User: A tryptophan sits among the strands at this nanobody's site on a ribosomal subunit interface protein from Bacteriovoracales.

Target: MKCTITFRNLDHTEALDNKIKTKSEKLTKFLGPEATIKWVCWVEKKKQYAEAIVAHKSNSFIAKAESEDLYKTMDIVLDKISGQIEHAR

Starting nanobody: EVQLVESGGGLVQPGGSLRLSCAASGGLSSIYALGWFRQAPGKEREFVAAINIKTGISAYADSVKGRFTISADNSKNTAYLQMNSLKPEDTAVYYCAKQDDDGGRDWGQGTLVTVSS

This is the structural model for those sequences.
Amino acid sequence: MKCTITFRNLDHTEALDNKIKTKSEKLTKFLGPEATIKWVCWVEKKKQYAEAIVAHKSNSFIAKAESEDLYKTMDIVLDKISGQIEHAR
Amino acid sequence: EVQLVESGGGLVQPGGSLRLSCAASGGLSSIYALGWFRQAPGKEREFVAAINIKTGISAYADSVKGRFTISADNSKNTAYLQMNSLKPEDTAVYYCAKQDDDGGRDWGQGTLVTVSS
């Protein structure tokens, strides 16, 4: 799965990149390896935000979330996208 | 209720430019996300670009990245797809579609783009 990550007003580290890529791979079982995901992550007023846009063939899925912890935020986003995929079948 | 109407399609020469519009009759700000898709004759519909209306965050298919730009103008209740450096393989019916928070999707009627000399 192709994964691109943009950080706005957040420190970008290799450990963070690897974690995000690993979390994103959970979608591979739903969409296969040819899907793409774009992450944009930012901080606003002590909340950690993330938005993902997933594209696969004739479909796209977009979700955003926030929490006090970026990894938790990303899990929420991935759960929302998983639900959208299941709804679309 | 929001309805989507595409316009701006036509015949254009290779290397030319065209701007597609997607008018949202119920208001663009009530839409969570908007995407452009296209379907060439004899092929499956494919993703072109998407934008989150509130955040402005967008994504593109690799085949159009750097040539196409998706945008939204809330004051005109219209989303746009600016298509530059057009190629014959961009020939297709282009559809805009809105996405609800739960992943539900509604489609416009489509507008034909033909890139040919």
């Amino acid at each position: 799965m192709k994964c691109t990550i943009t950080f706005r007003n957040l420190d970008h580290t290799e450990a963070l990149d690897n974690k995000i890529k690993t979390k994103s791979e959970k979608l591979t079982k739903f969409l296969g390896p040819e899907a793409t995901i774009k992450w944009v992550c930012w901080v606003e007023k002590k909340k950690q935000y993330a938005e993902a846009i997933v594209a696969h063939k004739s479909n796209s899925f977009i979700a955003k979330a926030e929490s006090e912890d970026l990894y938790k935020t990303m899990d929420i986003v991935l759960d929302k996208i998983s639900g959208q995929i299941e709804h679309a079948r | 209720e929001v309805q989507l109407v595409e316009s701006g399609g036509g015949l254009v020469q290779p290397g030319g430019s065209l701007r597609l519009s997607c008018a949202a009759s119920g208001g663009l700000s009530s839409i969570y996300a908007l995407g452009w898709f296209r379907q060439a004759p004899g092929k499956e519909r494919e993703f072109v670009a998407a934008i989150n209306i509130k955040t402005g965050i967008s994504a593109y298919a690799d085949s159009v990245k750097g040539r196409f730009t998706i945008s939204a103008d809330n004051s005109k209740n219209t989303a746009y797809l600016q298509m530059n450096s057009l190629k014959p393989e961009d020939t297709a019916v282009y559809y805009c579609a809105k996405q609800d928070d739960d992943g539900g999707r509604d489609w416009g009627q489509g507008t034909l783009v033909t890139v040919s000399s």

Numbering is sequential along each chain, not an antibody scheme. How should I read the trials?

Reply: All structures and outcomes are computed, with no experimental check. Edits always refer to binder residues, and each trial is compared with the running best.

User: What does A59->T do?

Reply: Framework A59 rests against target I53. The edited design is expected to be a much weaker binder. No reliable pose emerges, perhaps because there is little room beyond alanine's methyl group.

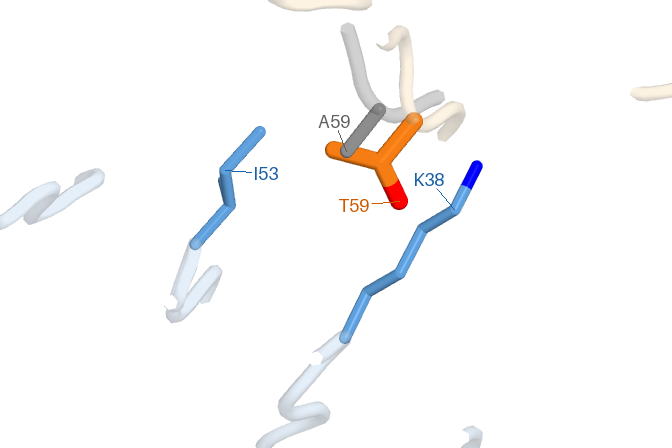
A59->T beside target K38 and I53, with the old side chain gray, the new one orange and target residues blue. Throughout, dashed lines are the polar contacts of just the one model drawn; the discussion ignores those that don't recur across predictions.

User: And D102->R?

Reply: D102, in CDR3, grazes target Q84 and H87. The predicted effect is positive, so the edit is kept. Arginine also only grazes them. Elsewhere, binder T55 gains packing against target E51 and binder R105 hydrogen-bonds to target N59, while binder Q99 loses its bond to the target I62 backbone. The benefit may be indirect.

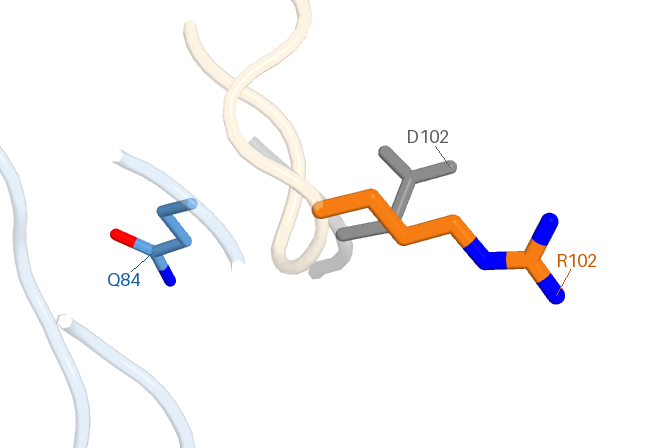
D102->R beside target Q84.

User: What about Y32->M, A59->W and R105->S together?

Reply: Y32 in CDR1 contacts target I62, A59 touches target K38 and I53, and R105 in CDR3 hydrogen-bonds to target N59 and S60. The predicted effect is strongly negative. Tryptophan reaches more of the strands, but the hydrogen bonds from positions 32 and 105 vanish, as does the backbone bond between binder F47 and target K57. Its bulk may displace the binder, though no edit is isolated.

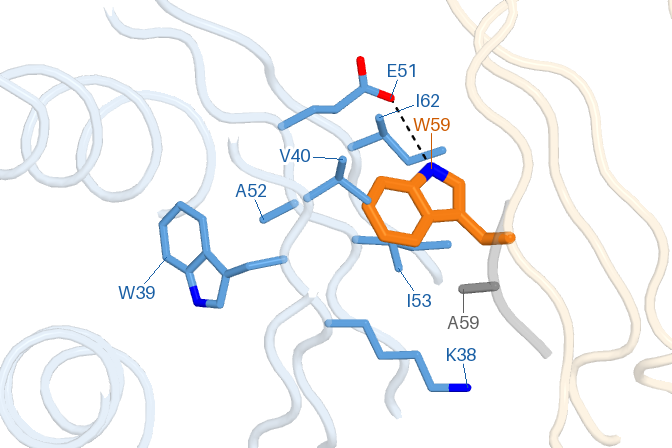
A59->W among target K38, W39, V40, E51, A52, I53 and I62.

User: How does G104->N fare?

Reply: G104 in CDR3 brushes target H87. Predicted binding is essentially unchanged, so glycine stays. Asparagine lies against H87 and hydrogen-bonds to it, possibly gaining only enough to repay the cost of shedding water.

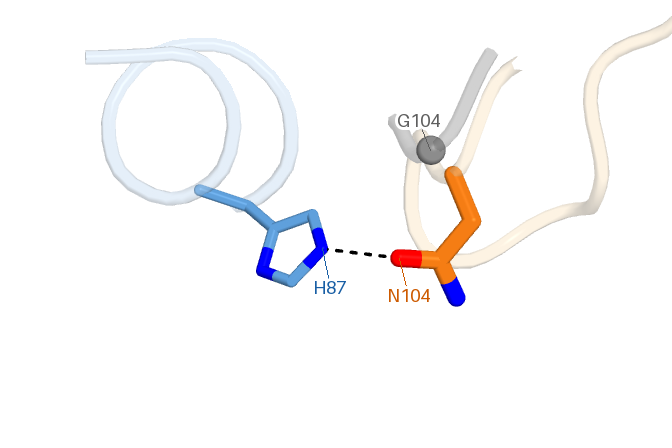
G104->N beside target H87.

User: Suppose A33->Y, I57->Y and R102->N are combined?

Reply: A33 in CDR1 touches target I62, I57 in CDR2 nestles against target R8, V40, W42 and E51, and R102 skims target Q84 and H87. A far weaker binder is expected. The model finds no dependable pose; the tyrosines may crowd the strands, but the edits cannot be separated.

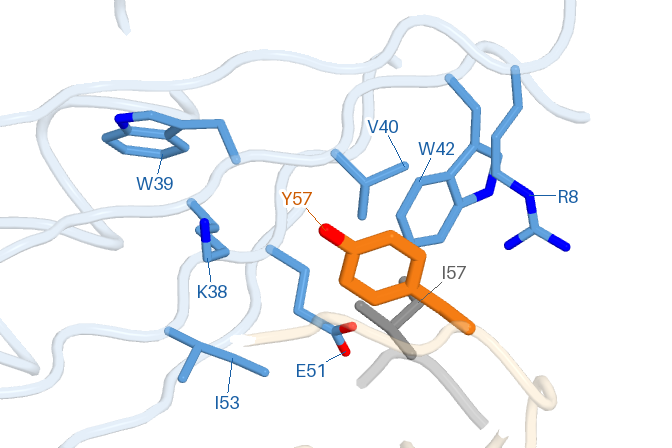
I57->Y among target R8, K38, W39, V40, W42, E51 and I53.

User: What happens with G103->T?

Reply: This CDR3 glycine lightly touches target Q84 and H87. The edit has a large negative predicted effect. Threonine presses against H87, while binder D101 loses its backbone bond to target Q84 and binder T55 its packing on target E51. The loop may need glycine's flexibility.

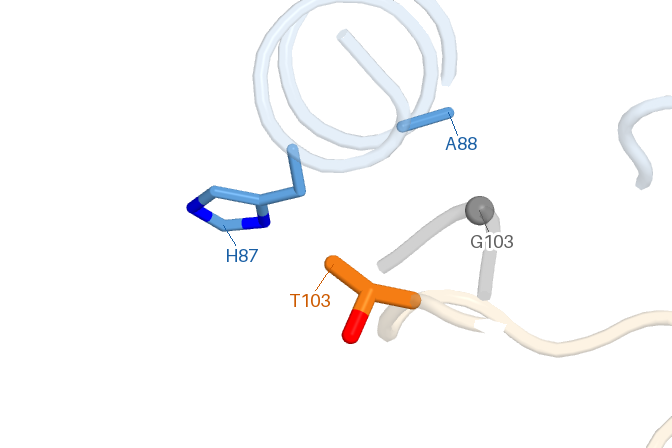
G103->T near target H87 and A88, with the old binder laid onto the new pose.

User: And I57->D?

Reply: I57 covers the patch around target V40 and W42. This variant is expected to be a much weaker binder. It has no convincing pose, plausibly because a short, charged side chain suits nonpolar surfaces poorly and repels target E51.

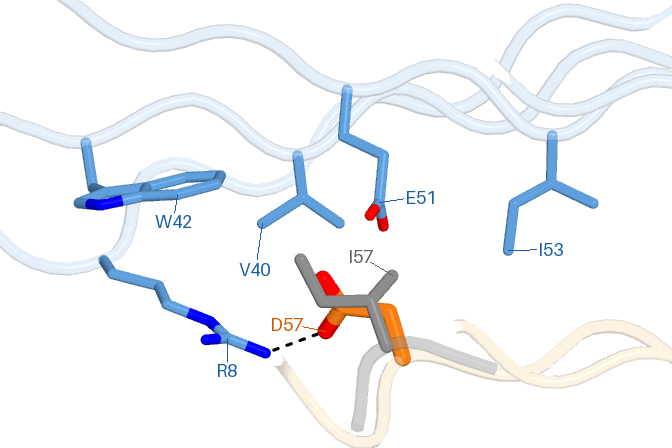
I57->D among target R8, V40, W42, E51 and I53.

User: What of T55->S, D101->P and G104->A?

Reply: T55 in CDR2 hydrogen-bonds to target E51 and touches target K64. In CDR3, the D101 backbone bonds to target Q84, and G104 skims target H87. The predicted effect is sharply negative, and the pose is unresolved. Proline restricts the backbone and lacks an amide hydrogen, which could disturb the loop, though the other edits may contribute.

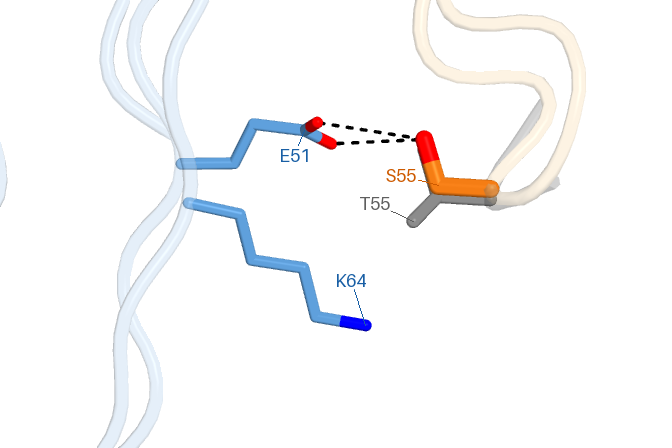
T55->S beside target E51 and K64.

User: How about R105->K?

Reply: R105 hydrogen-bonds to target N59 and the S60 backbone. The lysine version is expected to be a stronger binder and becomes the running best. It makes the same bonds, so the contacts do not explain the gain.

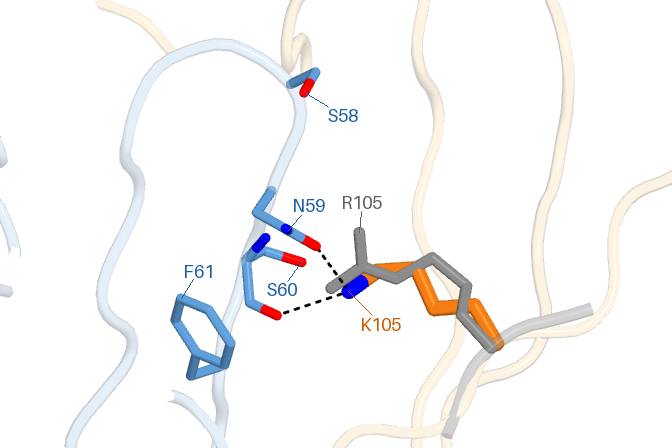
R105->K beside target S58, N59, S60 and F61.

User: What does D101->E do?

Reply: D101 bonds through its backbone to target Q84. The predicted effect is neutral, and the edit is left out. Glutamate preserves that bond, which probably depends little on side-chain length, while binder Q99 loses its bond to the target S60 backbone.

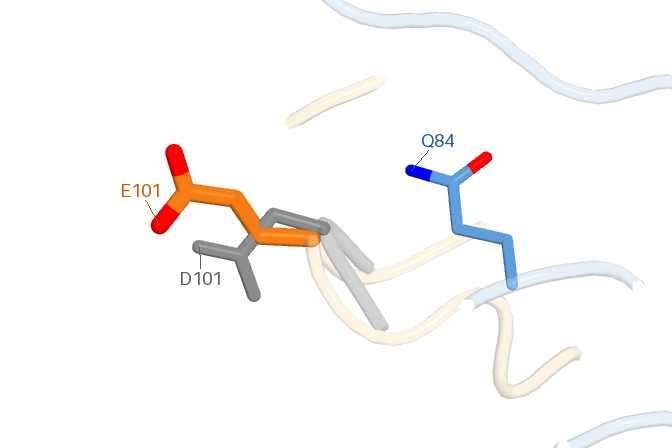
D101->E beside target Q84.

User: And T55->K, Q99->M and R102->I together?

Reply: T55 contacts target E51 and K64, Q99 in CDR3 hydrogen-bonds to target S60, and R102 brushes target Q84 and H87. A much weaker binder is predicted. Lysine turns to target R8, W42 and E44, methionine touches S60 without hydrogen bonding, and position 102 remains peripheral. Binder I57 loses target R8 and W42. These losses may outweigh lysine's salt bridge with E44.

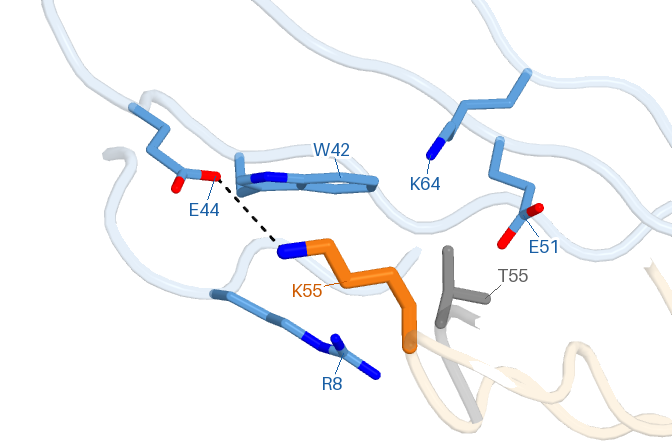
T55->K among target R8, W42, E44, E51 and K64.

User: What about N52->H, T55->H and I57->Y?

Reply: In CDR2, N52 and T55 hydrogen-bond to target E51, which I57 also touches. The combined predicted effect is strongly negative. No trustworthy pose appears, suggesting that these rings cannot all fit around E51.

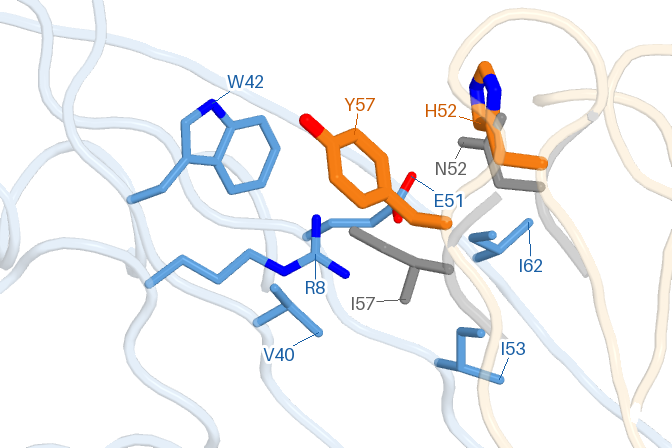
I57->Y and N52->H among target R8, V40, W42, E51, I53 and I62.

User: How does G104->N behave with binder K105 present?

Reply: G104 still only grazes target H87. Predicted binding stays about level, and the running best stands. Asparagine again bonds to H87, perhaps offset by binder Q99 losing a hydrogen bond to target S60.

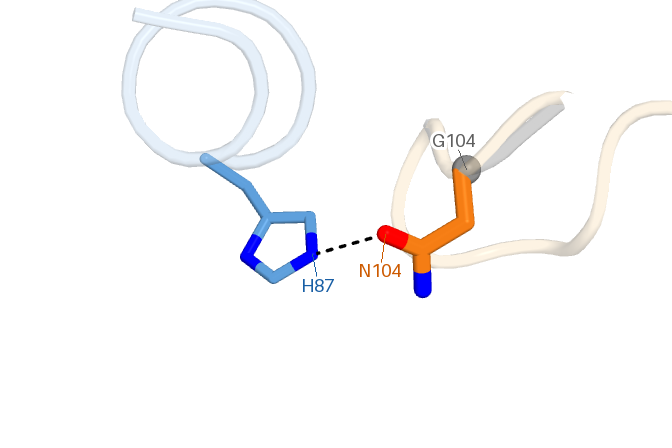
G104->N next to target H87.

User: And A33->M, I57->L and R102->E?

Reply: A33 meets target I62, I57 covers the target W42 patch, and R102 skims target Q84 and H87. This design is expected to be a far weaker binder. Methionine spreads onto target I53, S60 and F61, leucine trades target R8 and W42 for K38 and I53, and glutamate remains marginal. Shifted packing or the charge reversal could be responsible.

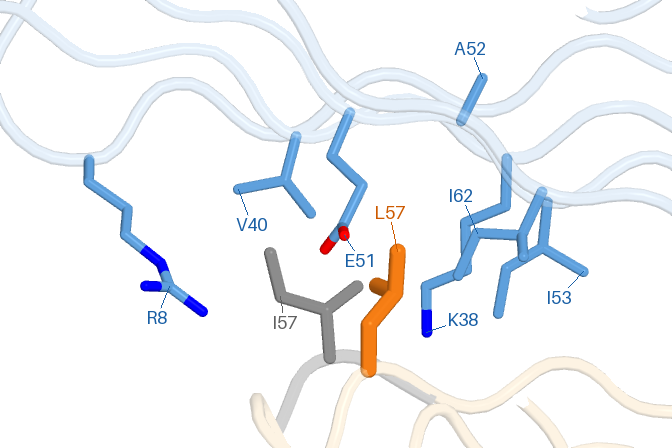
I57->L among target R8, K38, V40, E51, A52, I53 and I62.

User: What happens with Q99->H?

Reply: Q99 hydrogen-bonds to both the side chain and backbone of target S60. The predicted effect is negative. Histidine keeps only the side-chain bond, perhaps because its ring cannot match the reach of glutamine's flexible amide.

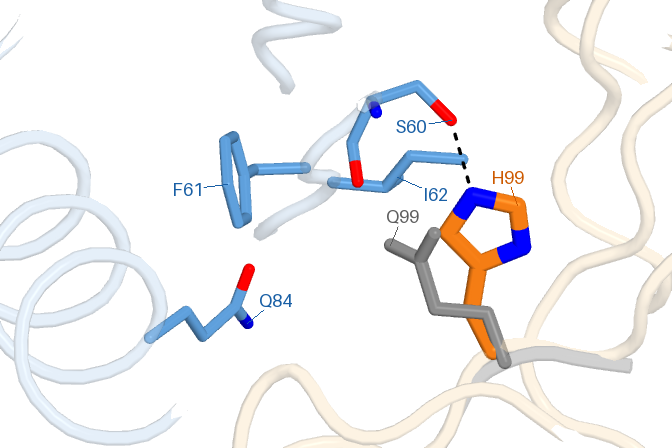
Q99->H beside target S60, F61, I62 and Q84.

User: How about L34->I, D101->E and G104->N?

Reply: L34 in CDR1 has no lasting target contact, D101 bonds to target Q84, and G104 brushes target H87. The result is expected to be a stronger binder, and all three edits are kept. E101 retains the backbone bond and N104 hydrogen-bonds to H87, while binder A33 loses contact with target I62. Both CDR3 edits are neutral alone, so the gain may come from L34->I adjusting internal packing, or from the combination.

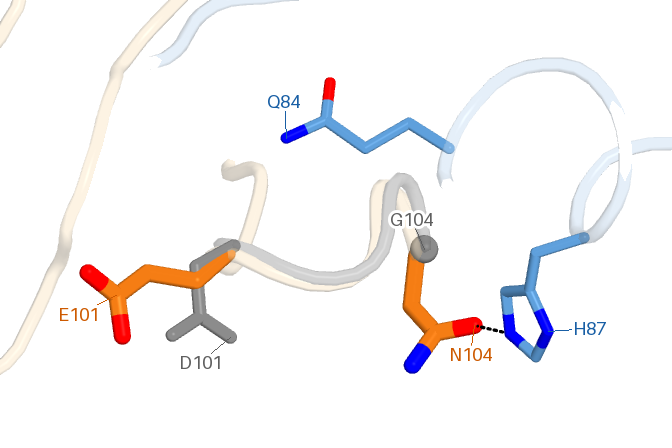
D101->E and G104->N beside target Q84 and H87.

User: Which design comes out best, and what does this target want?

Reply: The overall best carries L34->I, D101->E, D102->R, G104->N and R105->K. It is expected to be a much stronger binder than the start, with a confidently modelled interface.

Its sequence: EVQLVESGGGLVQPGGSLRLSCAASGGLSSIYAIGWFRQAPGKEREFVAAINIKTGISAYADSVKGRFTISADNSKNTAYLQMNSLKPEDTAVYYCAKQDERGNKDWGQGTLVTVSS

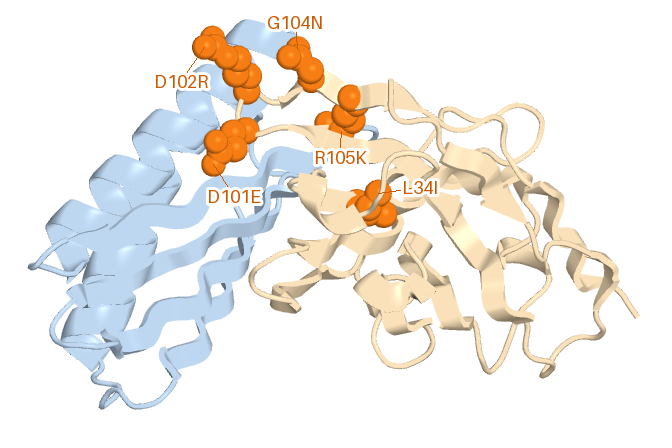
The whole final complex, with the target pale blue, the binder pale orange and side chains that differ from the start as orange spheres.

The predictions favor a close fit against the target's strands. Binder I57 supplies branched, nonpolar packing by target V40 and W42, binder A59 stays small against target I53, and the compact, polar N52 and T55 bond to target E51. Binder Y32, F37 and F47 add aromatic packing, and binder D62 pairs with target K2, though none of these four is tested alone.

In CDR3, the predictions favor glutamine at 99 and lysine at 105 for hydrogen bonds around target S60, arginine over aspartate at 102, and glycine at 103. Binder E101 and N104 are favored in combination with I34. They disfavor bulk at 59, negative charge at 57, threonine at 103 and several rings at once in CDR2, and they generally do not reward extra contacts that displace existing ones.